Nanobody design against the BEACH-type PH domain of mouse lysosomal-trafficking regulator

The surface our nanobody covers lies on the BEACH-type PH domain of mouse lysosomal-trafficking regulator. It comprises an exposed strand edge near the domain's N-terminus, a hydrophobic patch beside it, and an acidic stretch beyond.

Target sequence: AASESIRVNRRCISVAPSRETAGELLLGKCGMYFVEDNASDAVESSSLQGELEPASFSWTYEEIKEVHRRWWQLRDNAVEIFLTNGRTLLLAFDNNKVRDDVYQSIL

Starting nanobody: EVQLVESGGGLVQPGRSLTLSCAASGFTPNTYFSGWYRQAPGKQRELVAAIIGDTTLYADSVKGRFTISRDNAKNSIYLQMNSLRPEDTALYYCAAPGSGYLSYRYWGQGTQVTVSS

Here is the predicted structure of the unmutated complex.
């Protein structure tokens, strides 16, 4: 099994149409990972929405089609990631400086 | 009831080792993600080690000293901590998502590790 160091570890909100989920973005050497904070809310949400949406998810740098800086809730603090499989991710950070650091680390 | 229970913490001298254990109760942990976090007094919780798929990840401060592992037959997650330092003093928590319907991450209550002379 592969082992890697955490290059970047930043708190963020994963923004989806149905809800906003606080968690942590981890950038490794080969992969990127979002890990959700709150299991008790997630359990209740999972029961209501079925069980097809995982709480934590990952992708590789090679699976990224596009990465864009975005505004979210009138703040210039987000990154939108388009994956090759058609999935999109919107991650909002504390401020534009943290967001820009993450954006540059993904590129 | 669904819960994660940590154990194995204690007071140890610098340079010593501890093995933390985390057992799942009331659910079968999803094997995709398993993690150990820690929270020192006055600090935010930080990720120390994780298994994500076939990859392990470590914070730079612990890489080479700590090893995360998982025993799926026992529904258990472990953290072997070697060469402990006073900076490792913290409340240690495990996290794992459930399998099937319960794909969200669960948190334990924590086990205290104190490294002091």
């Amino acid at each position: 099994a592969a082992s890697e160091s955490i290059r970047v570890n930043r708190r963020c909100i994963s923004v989806a149409p149905s809800r906003e989920t606080a968690g942590e973005l981890l950038l490794g050497k080969c992969g990127m990972y979002f890990v959700e904070d709150n299991a008790s809310d997630a359990v209740e949400s999972s029961s209501l929405q079925g069980e097809l949406e995982p709480a934590s998810f990952s992708w590789t740098y090679e699976e990224i089609k596009e990465v864009h800086r975005r505004w979210w809730q009138l703040r210039d603090n987000a990154v939108e990631i388009f994956l090759t499989n058609g999935r999109t991710l919107l991650l909002a950070f504390d401020n534009n400086k943290v967001r820009d650091d993450v954006y540059q680390s993904i590129l | 009831e669904v819960q994660l229970v940590e154990s194995g913490g204690g007071l140890v001298q610098p340079g010593r080792s501890l093995t933390l254990s985390c057992a799942a109760s009331g659910f079968t942990p999803n094997t995709y993600f398993s993690g150990w976090y820690r929270q020192a007094p006055g600090k935010q919780r930080e990720l120390v080690a994780a298994i994500i798929g076939d990859t392990t990840l470590y914070a730079d401060s612990v890489k080479g000293r700590f090893t995360i592992s998982r025993d799926n037959a026992k529904n258990s997650i472990y953290l072997q901590m070697n060469s402990l330092r006073p900076e490792d003093t913290a409340l240690y928590y495990c996290a794992a998502p459930g399998s099937g319907y319960l794909s969200y991450r669960y948190w334990g209550q924590g086990t205290q590790v104190t490294v002091s002379s």

Numbering runs sequentially along each chain, without an antibody scheme. At the start, CDR2 pairs with the backbone of target Ala2, Glu4 and Ile6, hydrophobic side chains cover target Leu26, Tyr33 and Val35, and CDR3 reaches target Asp37. Every structure here is predicted, and every outcome is computed from it rather than measured. Each variant mutates the baseline, meaning the best nanobody so far.

1. What happens if we combine D54Y, Y58F and R105Y? Binder Asp54 and Tyr58 make backbone hydrogen bonds along the target's strand edge, while Arg105 forms a salt bridge with target Asp37. Predicted affinity falls, and we keep the starting design. No reliable pose emerges, so contacts cannot explain the loss, though removing a positive charge beside an acidic stretch may contribute.

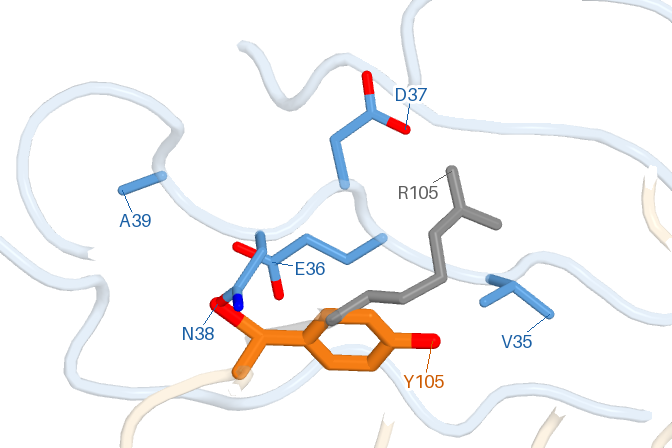
R105Y near target Glu36 and Asp37, with the old side chain gray, the new one orange and target residues blue. These views use one predicted model apiece and draw its polar contacts as dashes; a bond that most other predictions lack is treated as absent in the text.

2. Binder Pro97, in CDR3, has no stable contact with the target, so what does P97Y do? This variant is predicted to bind more tightly and becomes the baseline. Tyr97 lies against target Val35 and Glu36 and hydrogen-bonds to the Glu36 backbone. The pose shifts, bringing binder Tyr37 against target Glu24. Tyrosine probably helps by offering both a broad ring and a hydrogen-bond donor, which proline lacks.

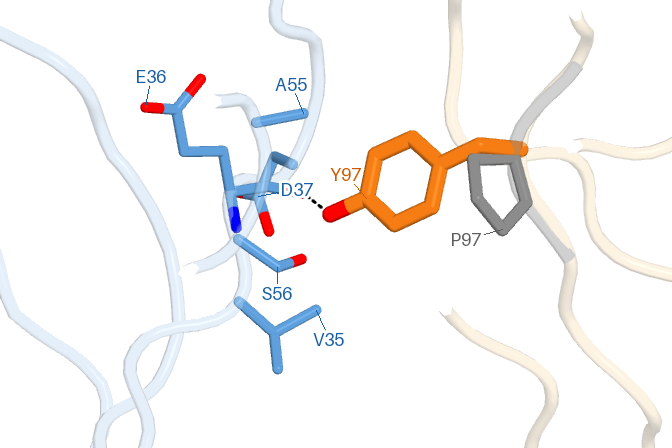
P97Y near target Val35 and Glu36, with the old binder overlaid on the new pose.

3. Binder Tyr101 hydrogen-bonds to target Ser47, and Arg105 now forms salt bridges with target Glu24 and Asp37. How do Y101T and R105K fare? Predicted affinity hardly moves, so the baseline stays. Thr101 meets target Val43, and Lys105 touches Asp37 without either bridge. New CDR1 contacts with target Gly50 may offset the losses.

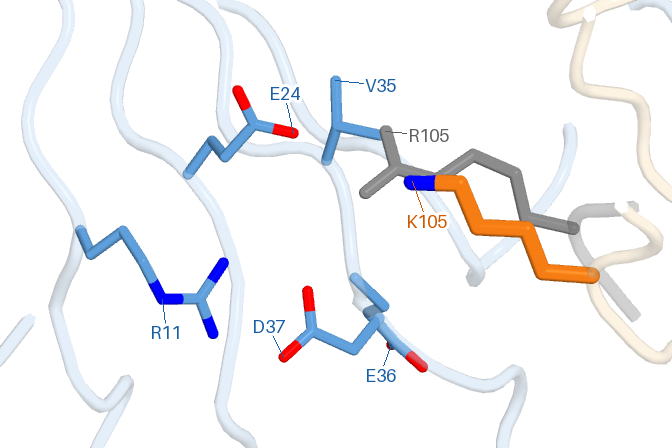
R105K among target Arg11, Glu24 and Asp37.

4. What if R105K, at that same salt-bridging position, comes with L57I? Binder Leu57 nestles against target Glu4, Ile6 and Tyr33. The pair underperforms in silico and is dropped. There is no trustworthy pose to inspect. Since lysine was tolerated in variant 3, suspicion falls on isoleucine, whose branch near the backbone may fit the patch poorly.

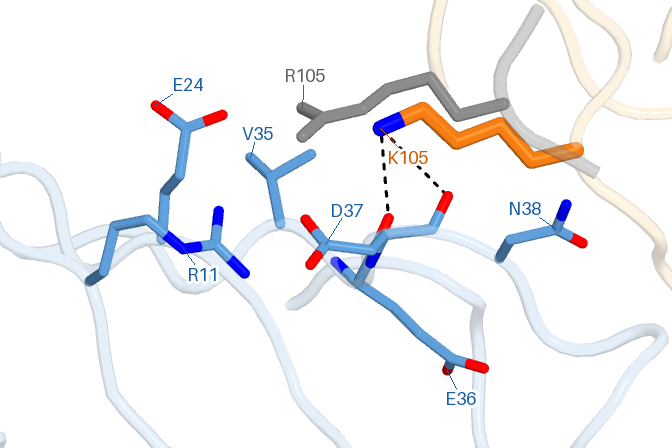
R105K beside target Glu24, Glu36 and Asp37.

5. What should we expect from D54T, S99R and Y101R? Binder Asp54 grazes target Ala1 and Ala2, Ser99 has no consistent partner, and Tyr101 bonds to target Ser47. The variant scores above the baseline and replaces it. Its contacts explain little: Thr54 still only grazes, Arg99 finds no stable partner, and Arg101 brushes target Ala39 through Asp41. A more positive binder may suit this acidic surface, but no single mutation can take the credit.

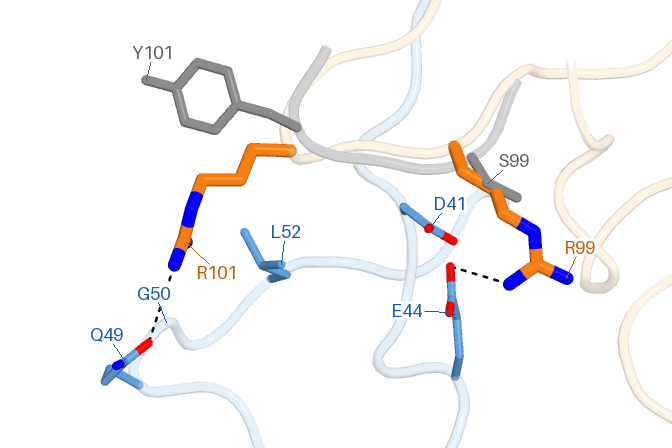
Y101R and S99R near target Asp41, Glu44 and Gln49, with the old binder overlaid on the new pose.

6. Binder Asn30 and Tyr32 make no lasting contact, and Leu102 skims target Ser40. Do N30S, Y32G and L102G matter? The variant scores level with the baseline and is set aside. In a shifted pose, the Gly102 backbone bonds to target Asp41, while binder Tyr97 loses packing against target Glu36 and Asn38, perhaps an even trade.

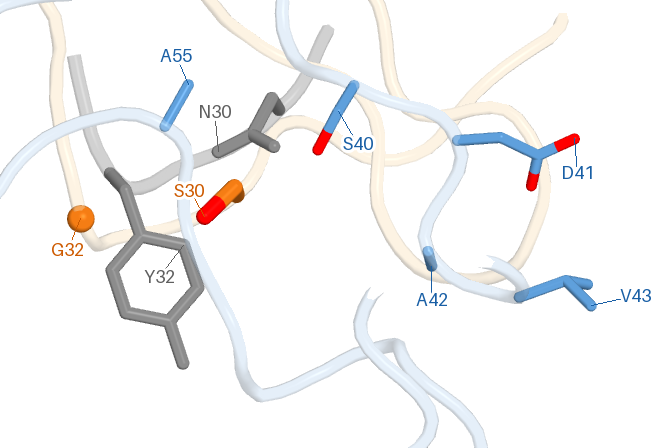
Y32G and N30S with target Ser40, Asp41 and Ala55.

7. Binder Phe33 rests on target Val35. What comes of enlarging its ring with F33W? The variant is predicted to bind more weakly, so phenylalanine stays. Trp33 still reaches Val35, but the pose moves, separating binder Thr55 from target Tyr33 and binder Tyr97 from target Asn38. The extra bulk seems to unsettle neighbouring contacts.

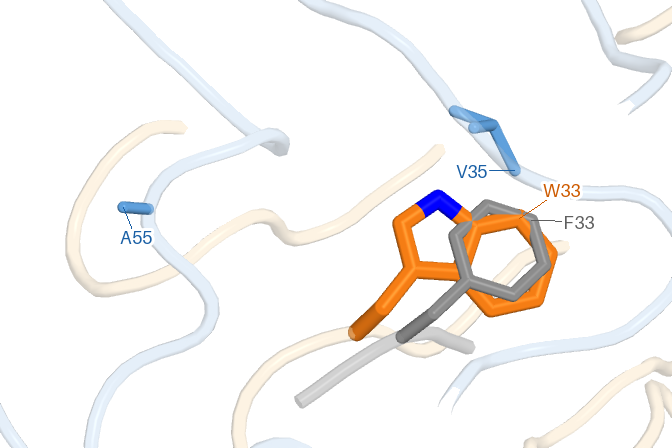
F33W beside target Val35 and Ala55.

8. How about N30S, L102Y and Y104E? Binder Asn30 lacks a steady partner, Leu102 skims target Ser40, and Tyr104 leans on target Asn38. Predicted affinity probably falls, and the baseline stands. Ser30 bonds to target Glu53 and Tyr102 covers Ser40, but Glu104 scarcely reaches Asn38 and binder Tyr97 loses packing. A new carboxylate may be unwelcome among the target's acids.

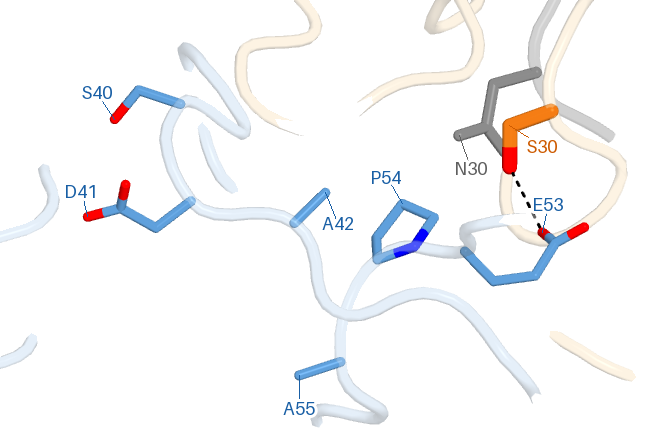
N30S near target Glu53, Pro54 and Ala55.

9. Binder Phe33 and Ile52 sit against target Val35 and Tyr33, respectively. Where do F33Y and I52V take us? The pair scores below the baseline and is discarded. Both residues keep their partners, but binder Tyr37 loses its packing with target Glu24, as does binder Tyr97 with target Asn38. These indirect losses may matter, though we cannot assign them to either mutation.

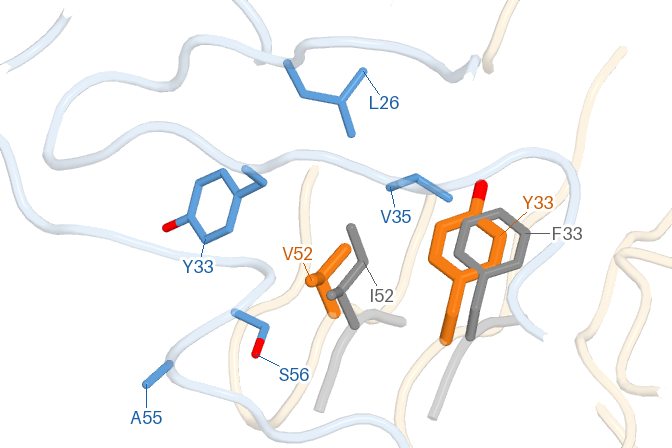
I52V and F33Y with target Leu26, Tyr33 and Val35.

10. What follows from Y32I, L102Q and S103W? Binder Tyr32 has no settled contact, Leu102 lightly meets target Ser40, and Ser103 bonds to the backbone of target Ala39. Predicted binding is about the same, and nothing is carried forward. The pose shifts, placing Ile32, Gln102 and Trp103 on target Phe57, Leu48 and Pro54, respectively. New packing plausibly balances the lost hydrogen bonding.

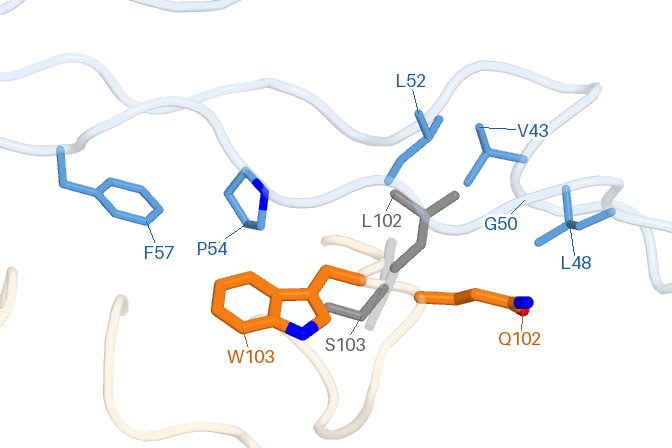
S103W and L102Q near target Leu48 and Pro54, with the old binder overlaid on the new pose.

11. And Y32V, R101Q and R105K together? Binder Tyr32 remains unengaged, Arg101 brushes target Ala39 through Asp41, and Arg105 bridges target Glu24 and Asp37. The result is roughly a tie in silico, leaving the baseline in place. With another shift in pose, Val32 and Gln101 bond through their backbones to target Glu53 and Glu44, respectively, possibly compensating for the salt bridges that Lys105 lacks.

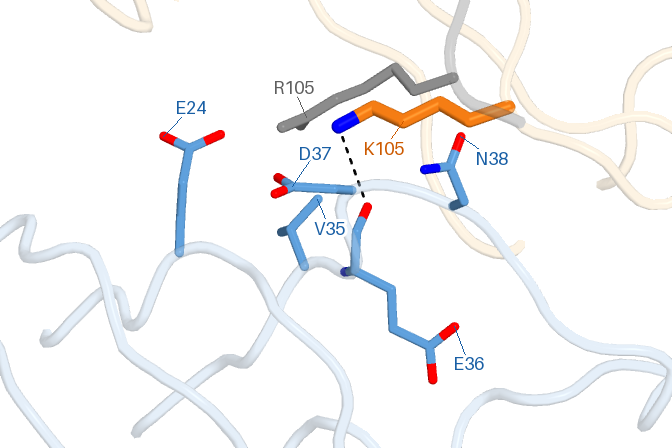
R105K alongside target Glu24, Glu36 and Asp37.

12. Binder Thr56 pairs with the backbone of target Ala2 and Glu4, whereas Asn30 is unattached and Leu102 skims target Ser40. What do N30S, T56L and L102G bring? Predicted affinity rises slightly, and all three enter the baseline. Leu56 preserves the pairing and adds packing against target Ser3, while Ser30 stays free and Gly102 only grazes the target. The leucine is a plausible contributor, but it is never tested alone.

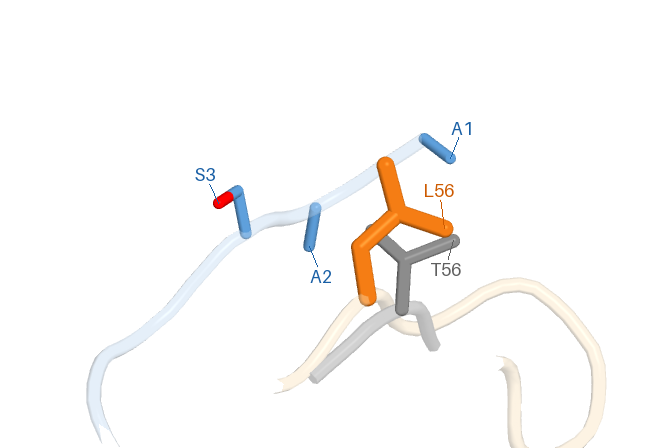
T56L beside target Ala1, Ala2 and Ser3.

13. With binder Phe33 on target Val35 and binder Tyr104 on target Asn38, what is the effect of F33Y and Y104R? The variant is predicted to bind about as tightly as the baseline, which we keep. The new tyrosine holds Val35, and Arg104 makes only glancing contact with target Asp37 and Asn38. Favorable charge and added CDR1 contacts may make up for lost CDR2 packing.

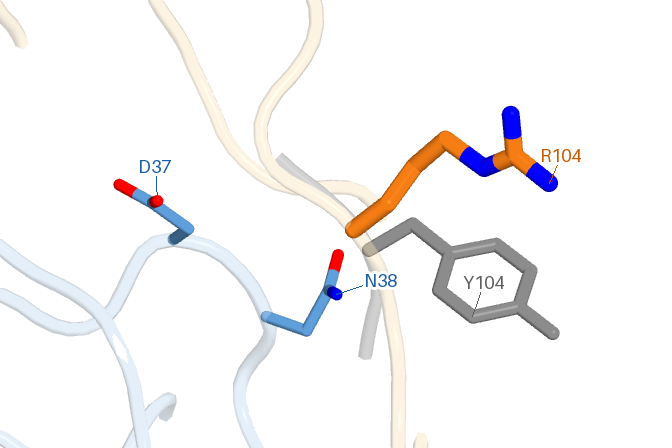
Y104R near target Asp37 and Asn38.

14. Binder Thr31 hydrogen-bonds to target Glu51, and Ile52 touches target Tyr33. How does T31N do alongside I52V? The pair slightly outperforms the baseline in silico and is adopted. Asn31 keeps the Glu51 bond and adds one to the backbone of target Leu52, while Val52 contacts target Tyr33 and Phe57. The amide's longer reach may help. Because I52V also appears in the weaker variant 9, we cannot call valine beneficial by itself.

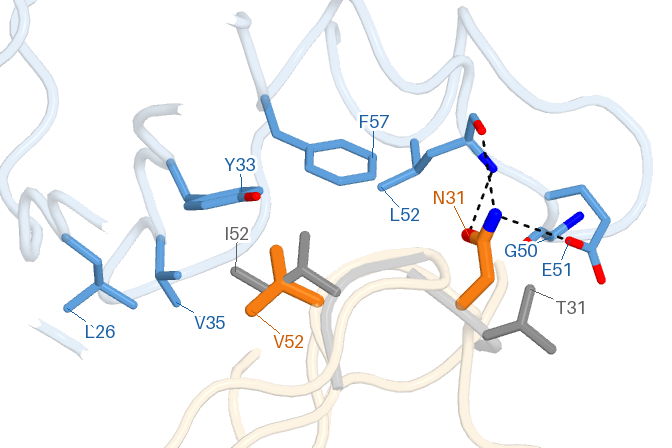
I52V and T31N with target Tyr33, Glu51, Leu52 and Phe57.

15. What do you expect of T55I, L57W and R99H? Binder Thr55 touches target Tyr33, Leu57 covers the hydrophobic patch, and Arg99 now forms a salt bridge with target Glu51. Predicted affinity falls, so the baseline holds. Ile55 meets target Ser3 instead, Trp57 extends to target Gly28, and His99 touches Glu51 without the bridge. Lost charge or crowding of the patch could be responsible.

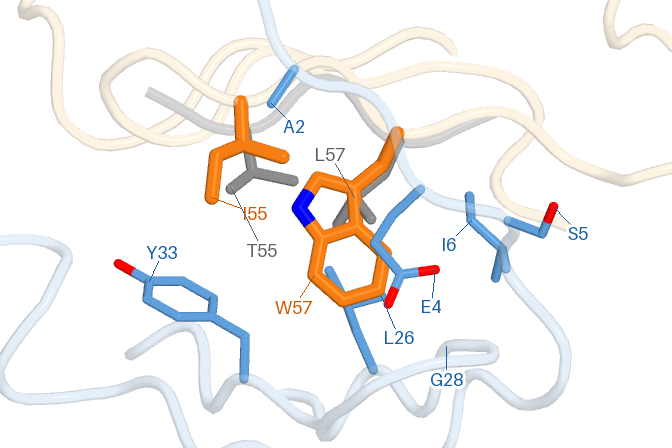
L57W and T55I among target Glu4, Ile6, Leu26 and Tyr33.

The best design is variant 14, which carries N30S, T31N, I52V, D54T, T56L, P97Y, S99R, Y101R and L102G. It is predicted to bind far more tightly than the start, with moderate confidence in the modelled interface.

Final sequence: EVQLVESGGGLVQPGRSLTLSCAASGFTPSNYFSGWYRQAPGKQRELVAAIVGTTLLYADSVKGRFTISRDNAKNSIYLQMNSLRPEDTALYYCAAYGRGRGSYRYWGQGTQVTVSS

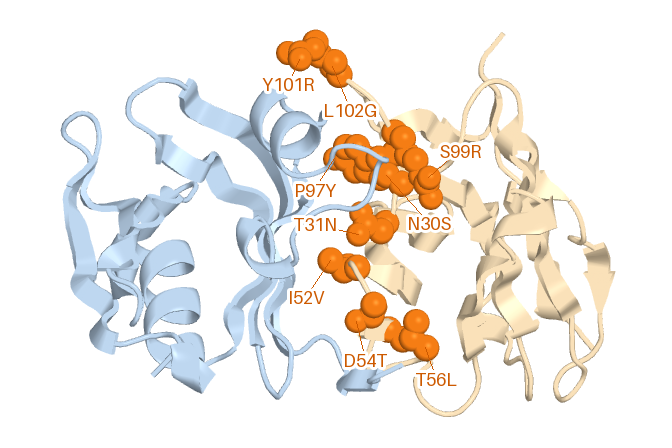
The final complex, with the target pale blue, the binder pale orange and side chains that differ from the start as orange spheres.

So what does this target want? The predictions favor a binder whose positions 56 and 58 pair with the strand edge, while Phe33, Leu47, Val52 and Leu57 cover the hydrophobic patch. They favor tyrosine at binder position 97, reaching the target's Glu36 backbone, the only gain traced to one mutation. Binder Asn31 and Tyr32 add hydrogen bonds to the target's backbone, though position 32 tolerated several replacements in an earlier baseline.

Around that core, the predictions lean toward positive charge, with binder Arg99, Arg101 and Arg105 facing target Glu51, Glu44 and Glu24, although the last two arginines could be exchanged in combination at little cost. They argue against tryptophan at binder position 33. More tentatively, since these mutations came in groups, they discourage replacing Leu57, putting an acid at 104, or giving up the charge at 99 or 105.